# Substitutions in an antibody Fv against a translation elongation factor-like protein

Target, translation elongation factor-like protein (possibly a single domain): MPQLEKVGEVTHYYTRIGVAVVRVTAPLRVGDRIAIKGHTTSFEQTVESMQIEHEAIEEAKPGDLIGLKVVDRVREGDIVYKVVE

Starting Fv, with heavy (H:) and light (L:) chains each numbered sequentially: VH: EVQLLESGGGLVQPGGSLRLSCAASGFTLRRYSMAWVRQAPGKGLEWVSLLLAFNGSMYYADSVKGRFTISRDNSKNTLFLQMNRLRVEDTAVYFCVRLKFGGSFNFDLWGRGTLVTVSS VL: DIQMTQSPSTLSASVGDRVTMTCRASQTISKYLAWYQQKPGKAPKLLIYQASTLQSGIPSRFSGSGSGTEFTLTISSLQPDDVATYYCQQTDDLFTFGLGTKVEIK

All structures and binding outcomes were estimated by computation, and none was measured.

## Round 1: H:L50I + H:Y59A + L:D93N

This variant ranked lower than the starting design, which remained the baseline. H:Y59 in CDR-H2 had rested against target I17 (target residues carry no prefix), with H:L50 nearby, and L:D93 in CDR-L3 had formed a salt bridge with R16. The variant could not be placed reliably, perhaps because it lacked both the ring and the charge.

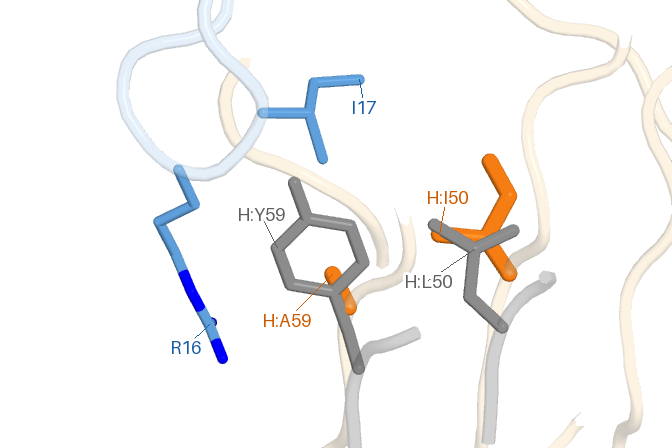
H:Y59A and H:L50I beside R16 and I17, with old side chains gray, new ones orange and target residues blue. These views use one predicted model apiece and draw its polar contacts as dashes; some don't hold up in repeat predictions, and the text doesn't count them.

## Round 2: H:N55R + H:S104T + L:D93E

The predicted effect was strongly negative, and no dependable complex emerged. H:N55 in CDR-H2 had contacted K69, which an arginine might repel. The other substitutions enlarged a CDR-H3 residue near Y14 and lengthened the acid paired with R16.

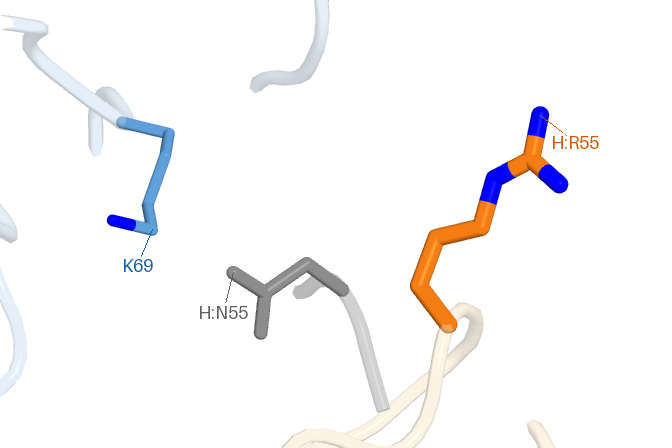
H:N55R near K69, with the variant overlaid on the earlier pose.

## Round 3: H:N55D + H:S104G + L:D92Y

The calculation favored this set, which became the baseline. H:D55 kept the contact with K69 and added a salt bridge. L:Y92 lay against H12 and hydrogen-bonded to it through the backbone, while H:G104 remained marginal to Y14. H:L50 and H:L52 gained nonpolar contacts with I17 and V19, although H:G103 and L:Y32 lost interactions with Y14. Charge pairing and added packing plausibly both contributed.

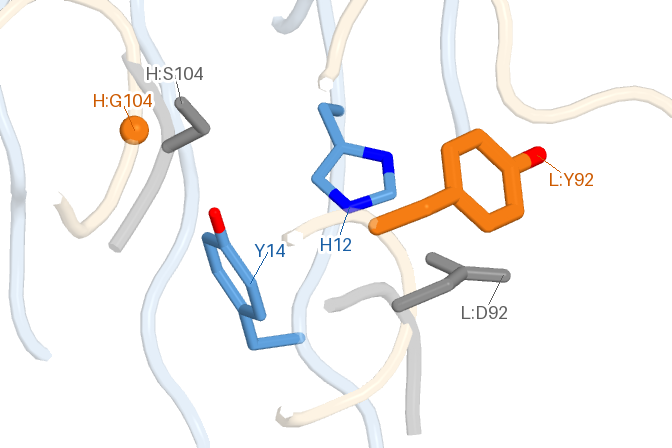
L:D92Y and H:S104G with H12 and Y14.

## Round 4: L:Y49M + L:Y92K

The pair scored below the baseline. Framework position L:49 had no consistent target contact in either form, and L:K92 retained the tyrosine's interactions with H12. Apart from H:F105 losing V19, the contacts offered little explanation.

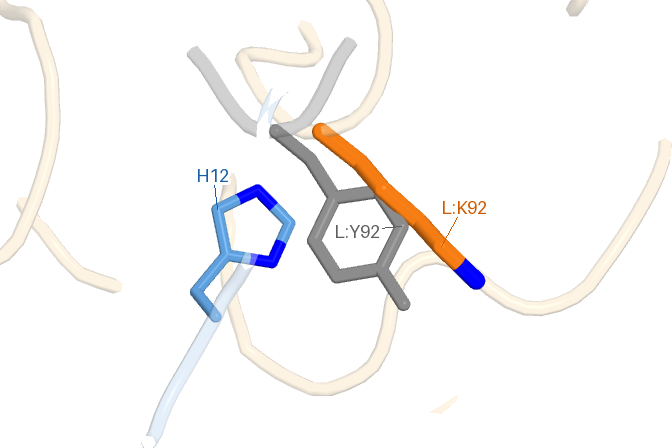
L:Y92K next to H12.

## Round 5: H:S33P + H:F54L + H:F105Y

These substitutions were predicted to improve binding and were carried forward. H:P33 in CDR-H1 sat against Q51, which serine had only grazed. The smaller H:L54 gave up contacts with G67, L68 and K69 but kept V19 and S49 through Q51, adding a backbone hydrogen bond to S49. H:Y105 preserved the interactions with Y14, I17 and V19, and H:Y59 gained a hydrogen bond to the I17 backbone. A closer fit around S49 and Q51 may have helped, though no substitution was tested alone.

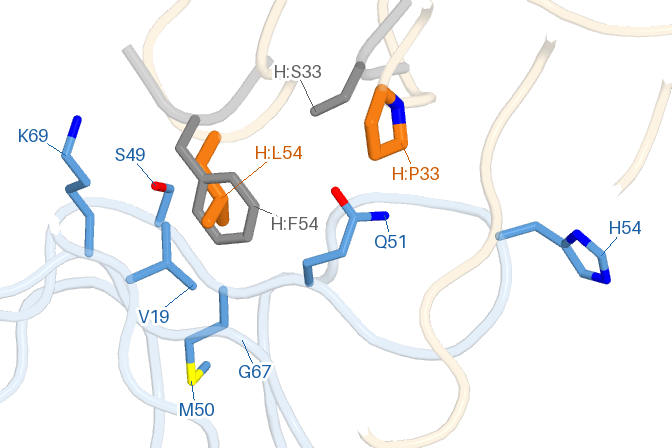
H:F54L and H:S33P among V19, S49, M50, Q51, H54, G67 and K69.

## Round 6: H:Y59W + H:Y105E

The variant ranked much lower than the new baseline, and its placement was uncertain. Both tyrosines had contacted I17. Glutamate probably suited the largely nonpolar Y14, I17 and V19 patch poorly, and tryptophan may have been too bulky.

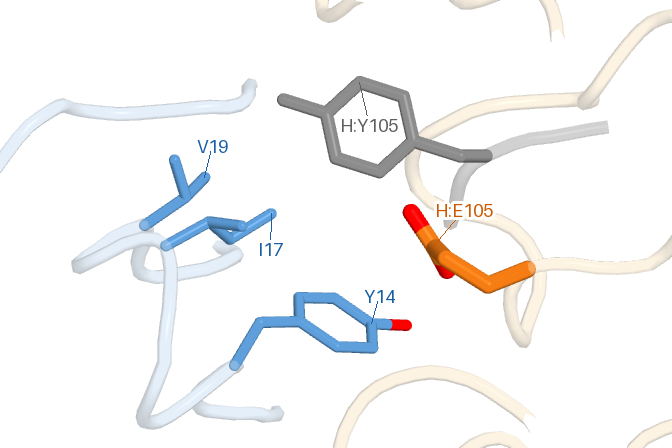
H:Y105E with Y14, I17 and V19.

## Round 7: H:L50F + H:K100R + H:F101P

This combination was strongly disfavored and yielded no trustworthy structure. H:F101 in CDR-H3 had covered a surface including V21, I66 and G67 and made a main-chain hydrogen bond with E53. Proline lacks an amide hydrogen and restricts the backbone, so it may have disrupted that pairing. The other substitutions added bulk beside I17 and H54.

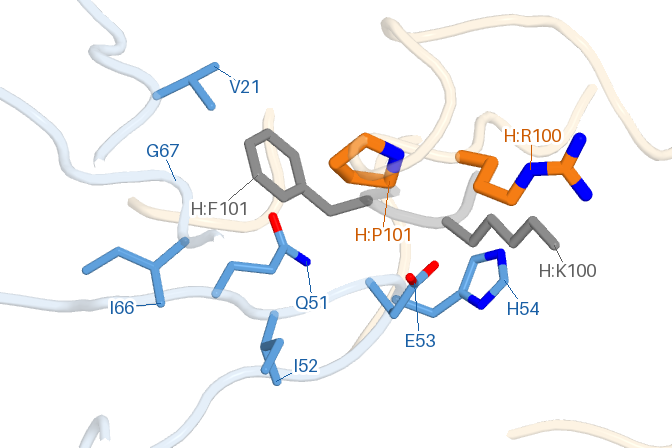
H:F101P and H:K100R with V21, Q51, I52, E53, H54, I66 and G67.

## Round 8: H:F101L + H:G103E + H:Y105F

A large impairment of binding was predicted. H:L101 contacted only V19 and G67, without the bond to E53. H:E103 found no stable partner where glycine had lain near V21 and L65. H:F105 lost V19 and the backbone bond to Y14, and CDR-L3 lost backbone bonds to Y14 and R16. A charged side chain beside nonpolar residues may have unsettled the loop.

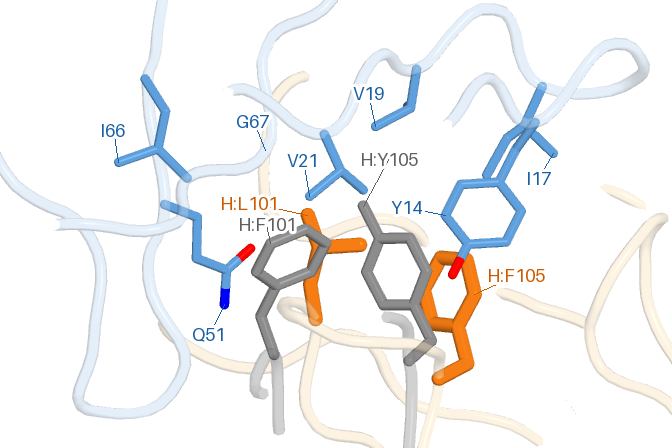
H:F101L and H:Y105F with Y14, I17, V19, V21, Q51, I66 and G67.

## Round 9: H:F101K + H:G103D + L:Y92S

The design scored below the baseline. Its pose shifted, and H:K101 formed a salt bridge with E55 in place of the hydrophobic contacts and the E53 bond. H:D103 only brushed Y14 and L65, while L:S92 hydrogen-bonded to H12 and the T15 backbone. The new polar interactions apparently did not repay the lost packing.

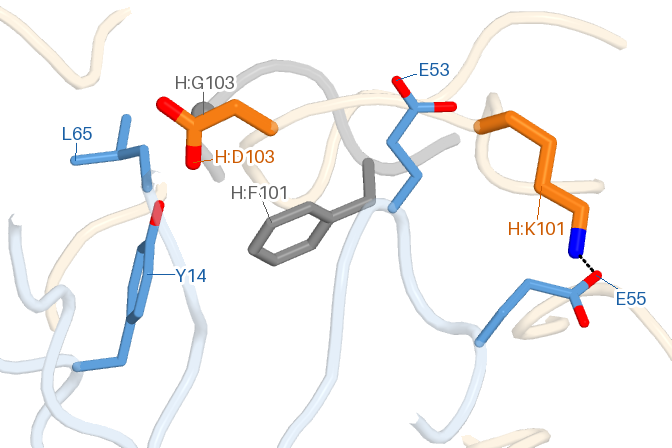
H:F101K and H:G103D with Y14, E53, E55 and L65, with the old binder overlaid on the new pose.

## Round 10: H:D55K + H:G104V + L:Y92F

The calculation heavily disfavored this set and gave no reliable binding mode. Lysine replaced the acidic partner of K69 with a like charge, a plausible cause. Added bulk near Y14 and loss of the tyrosine hydroxyl near H12 could also have mattered.

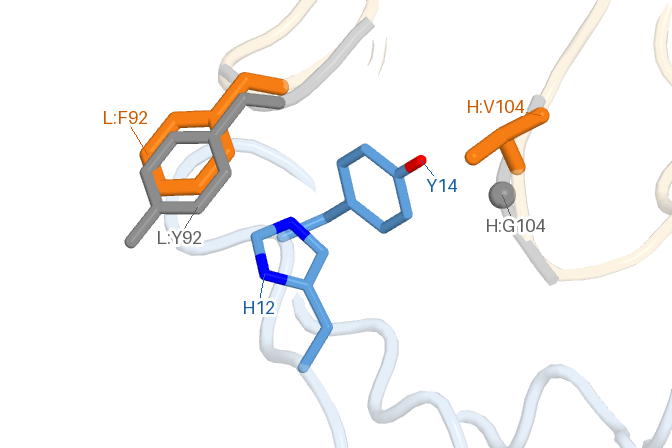
L:Y92F and H:G104V with H12 and Y14.

## Round 11: H:D55E + L:T91S

Although conservative, the pair ranked far lower. L:S91 kept its backbone bond to Y14, but H:E55 lost the K69 salt bridge, and neighboring H:L54 left V19 and S49 while gaining A56. This suggested that the length of the acid mattered as well as its charge.

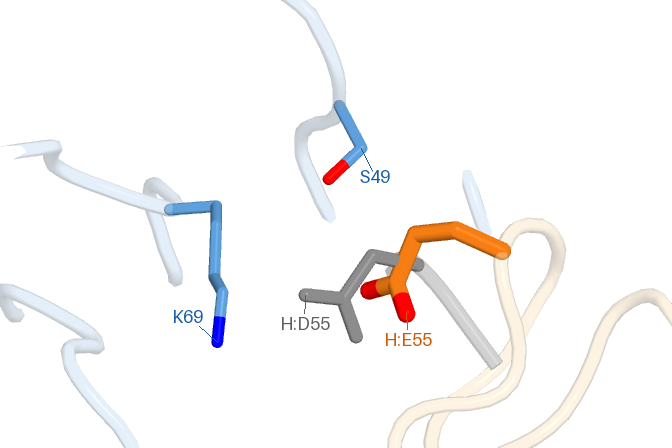
H:D55E near S49 and K69.

## Round 12: H:P33R + H:R98Q + L:L94R

The predicted effect was large and negative, with no credible pose to inspect. L:L94 had lain against R16 and I17, so arginine there risked repulsion. H:R33 may have crowded Q51, whereas H:R98 had been only peripheral to H54.

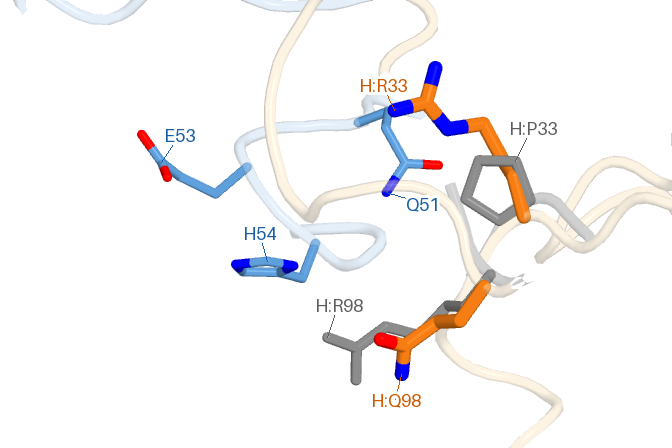
H:P33R and H:R98Q with Q51, E53 and H54, with the variant overlaid on the earlier pose.

## Round 13: H:Y32A + H:F101L

This variant scored above the baseline and replaced it. H:A32 surrendered most of the tyrosine's contact with H54 and E55, but H:P33 now reached H54 and H:R31 bonded to the A56 backbone, suggesting that CDR-H1 had settled differently. H:L101 covered less of the target than phenylalanine yet retained V21, I66 and the E53 backbone bond. The loss in round 8 therefore probably depended on the accompanying substitutions.

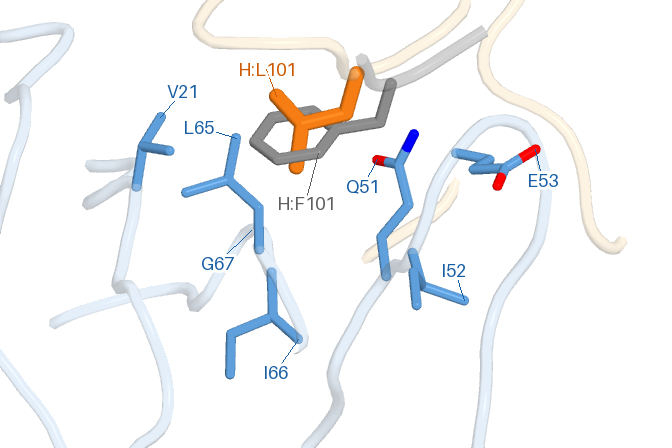
H:F101L with V21, Q51, I52, E53, L65, I66 and G67.

## Round 14: H:P33G + H:S57R + L:Y92D

These changes were predicted to impair binding. H:G33 lost the proline's packing against Q51 and H54, and L:D92 hydrogen-bonded to H12 without the ring's contact. H:R57 in CDR-H2 gained a bond to the I17 backbone but brought positive charge close to K69, which may have compounded the losses.

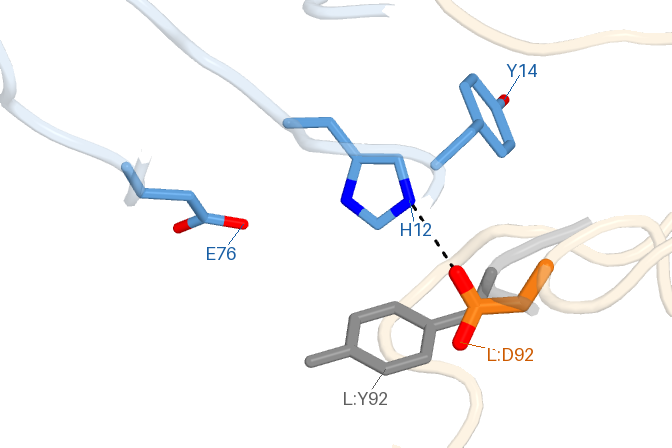
L:Y92D with H12, Y14 and E76.

## Round 15: H:L54I + H:G103T + H:D108L

The set scored well below the baseline. H:I54 lost M50 and the backbone bond to S49, possibly because branching near the main chain altered its fit. H:T103 gained contact with L65, and H:L108 stayed marginal to H54. Elsewhere, H:P33 lost Q51 and L:L94 lost I17.

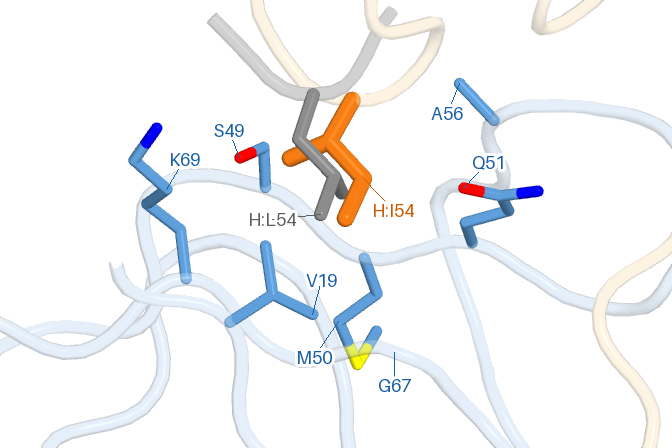
H:L54I among V19, S49, M50, Q51, A56, G67 and K69.

## Round 16: H:D55L + H:K100Y + L:L94M

The variant ranked much lower. H:L55 touched E48, S49 and K69 but could not form a salt bridge, and H:L54 again lost V19 and its S49 bond. H:Y100 added contact with H54, while L:M94 preserved those with R16 and I17. The resemblance to round 11 suggested that aspartate helped position CDR-H2.

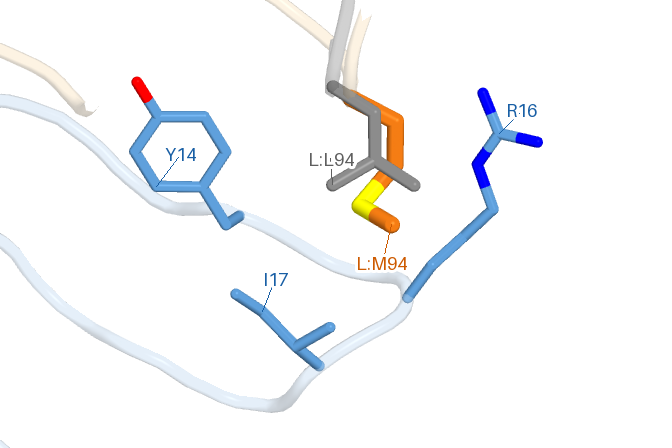
L:L94M with Y14, R16 and I17.

## Round 17: H:L52I + H:L54I + H:L101F

The predicted effect was negative. H:I52 exchanged V19 for I17, H:I54 lost V19, M50, G67 and the S49 bond, and H:D55 lost packing against K69. The restored H:F101 made broader contacts and kept the E53 bond, so the cost more likely lay in CDR-H2.

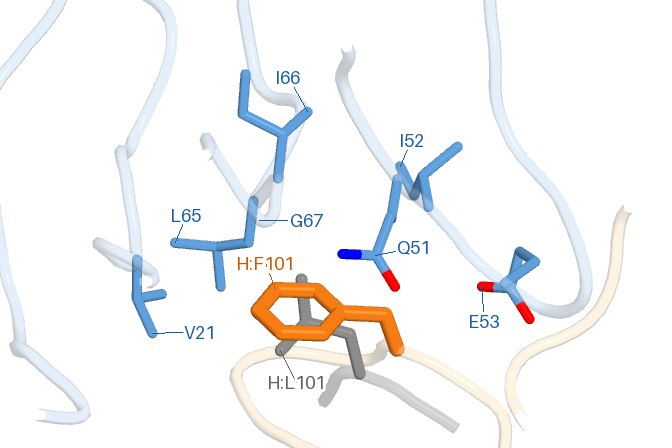
H:L101F with V21, Q51, I52, E53, L65, I66 and G67.

## Round 18: H:D55Y + H:L99H + L:T91S

This combination was strongly disfavored, and its pose could not be established. Tyrosine removed the charge that had paired with K69, a likely contributor. H:L99 had only skirted E53 and H54, and L:T91S had also appeared in the unfavorable round 11.

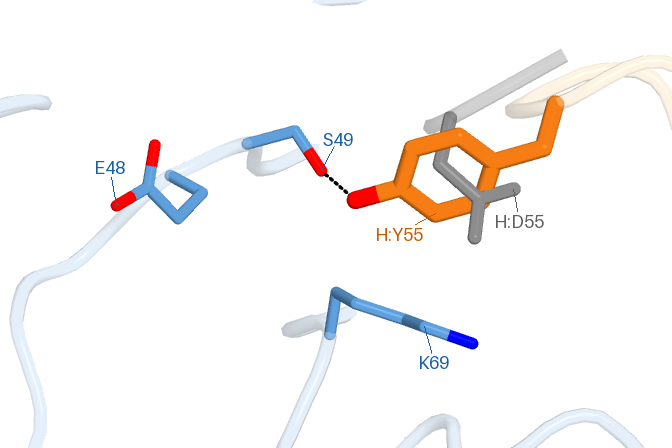
H:D55Y near E48, S49 and K69.

## Final design and target preferences

The round 13 design was the best overall, ranking far higher than the start with a confidently predicted interface. It carried H:Y32A + H:S33P + H:F54L + H:N55D + H:F101L + H:S104G + H:F105Y + L:D92Y.

Final sequence: VH: EVQLLESGGGLVQPGGSLRLSCAASGFTLRRAPMAWVRQAPGKGLEWVSLLLALDGSMYYADSVKGRFTISRDNSKNTLFLQMNRLRVEDTAVYFCVRLKLGGGYNFDLWGRGTLVTVSS VL: DIQMTQSPSTLSASVGDRVTMTCRASQTISKYLAWYQQKPGKAPKLLIYQASTLQSGIPSRFSGSGSGTEFTLTISSLQPDDVATYYCQQTYDLFTFGLGTKVEIK

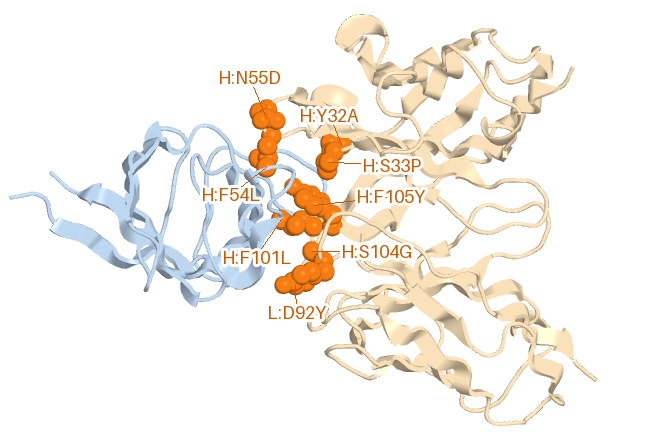
The final complex, with the target pale blue, the binder pale orange and side chains that differ from the start as orange spheres.

Because substitutions were tested in groups, preferences at single positions remained inferences. The predictions favored nonpolar coverage of I17, V19, V21 and I66, supplied by H:Y59 and leucines at H:50, H:52, H:54, H:101 and L:94. Phenylalanine also fitted H:101, and the backbone bonds from H:54 to S49 and H:101 to E53 appeared worth preserving. Aspartates at H:55 and L:93 paired with K69 and R16. Tyrosines at H:105 and L:92 met Y14 and H12, and H:P33 fitted against Q51 and H54.

The calculation disfavored every variant that replaced H:D55, even with glutamate, or enlarged the glycines at H:103 and H:104. It also weighed against positive charge near K69 or R16, isoleucine at H:54, proline or lysine at H:101, and glutamate at H:105.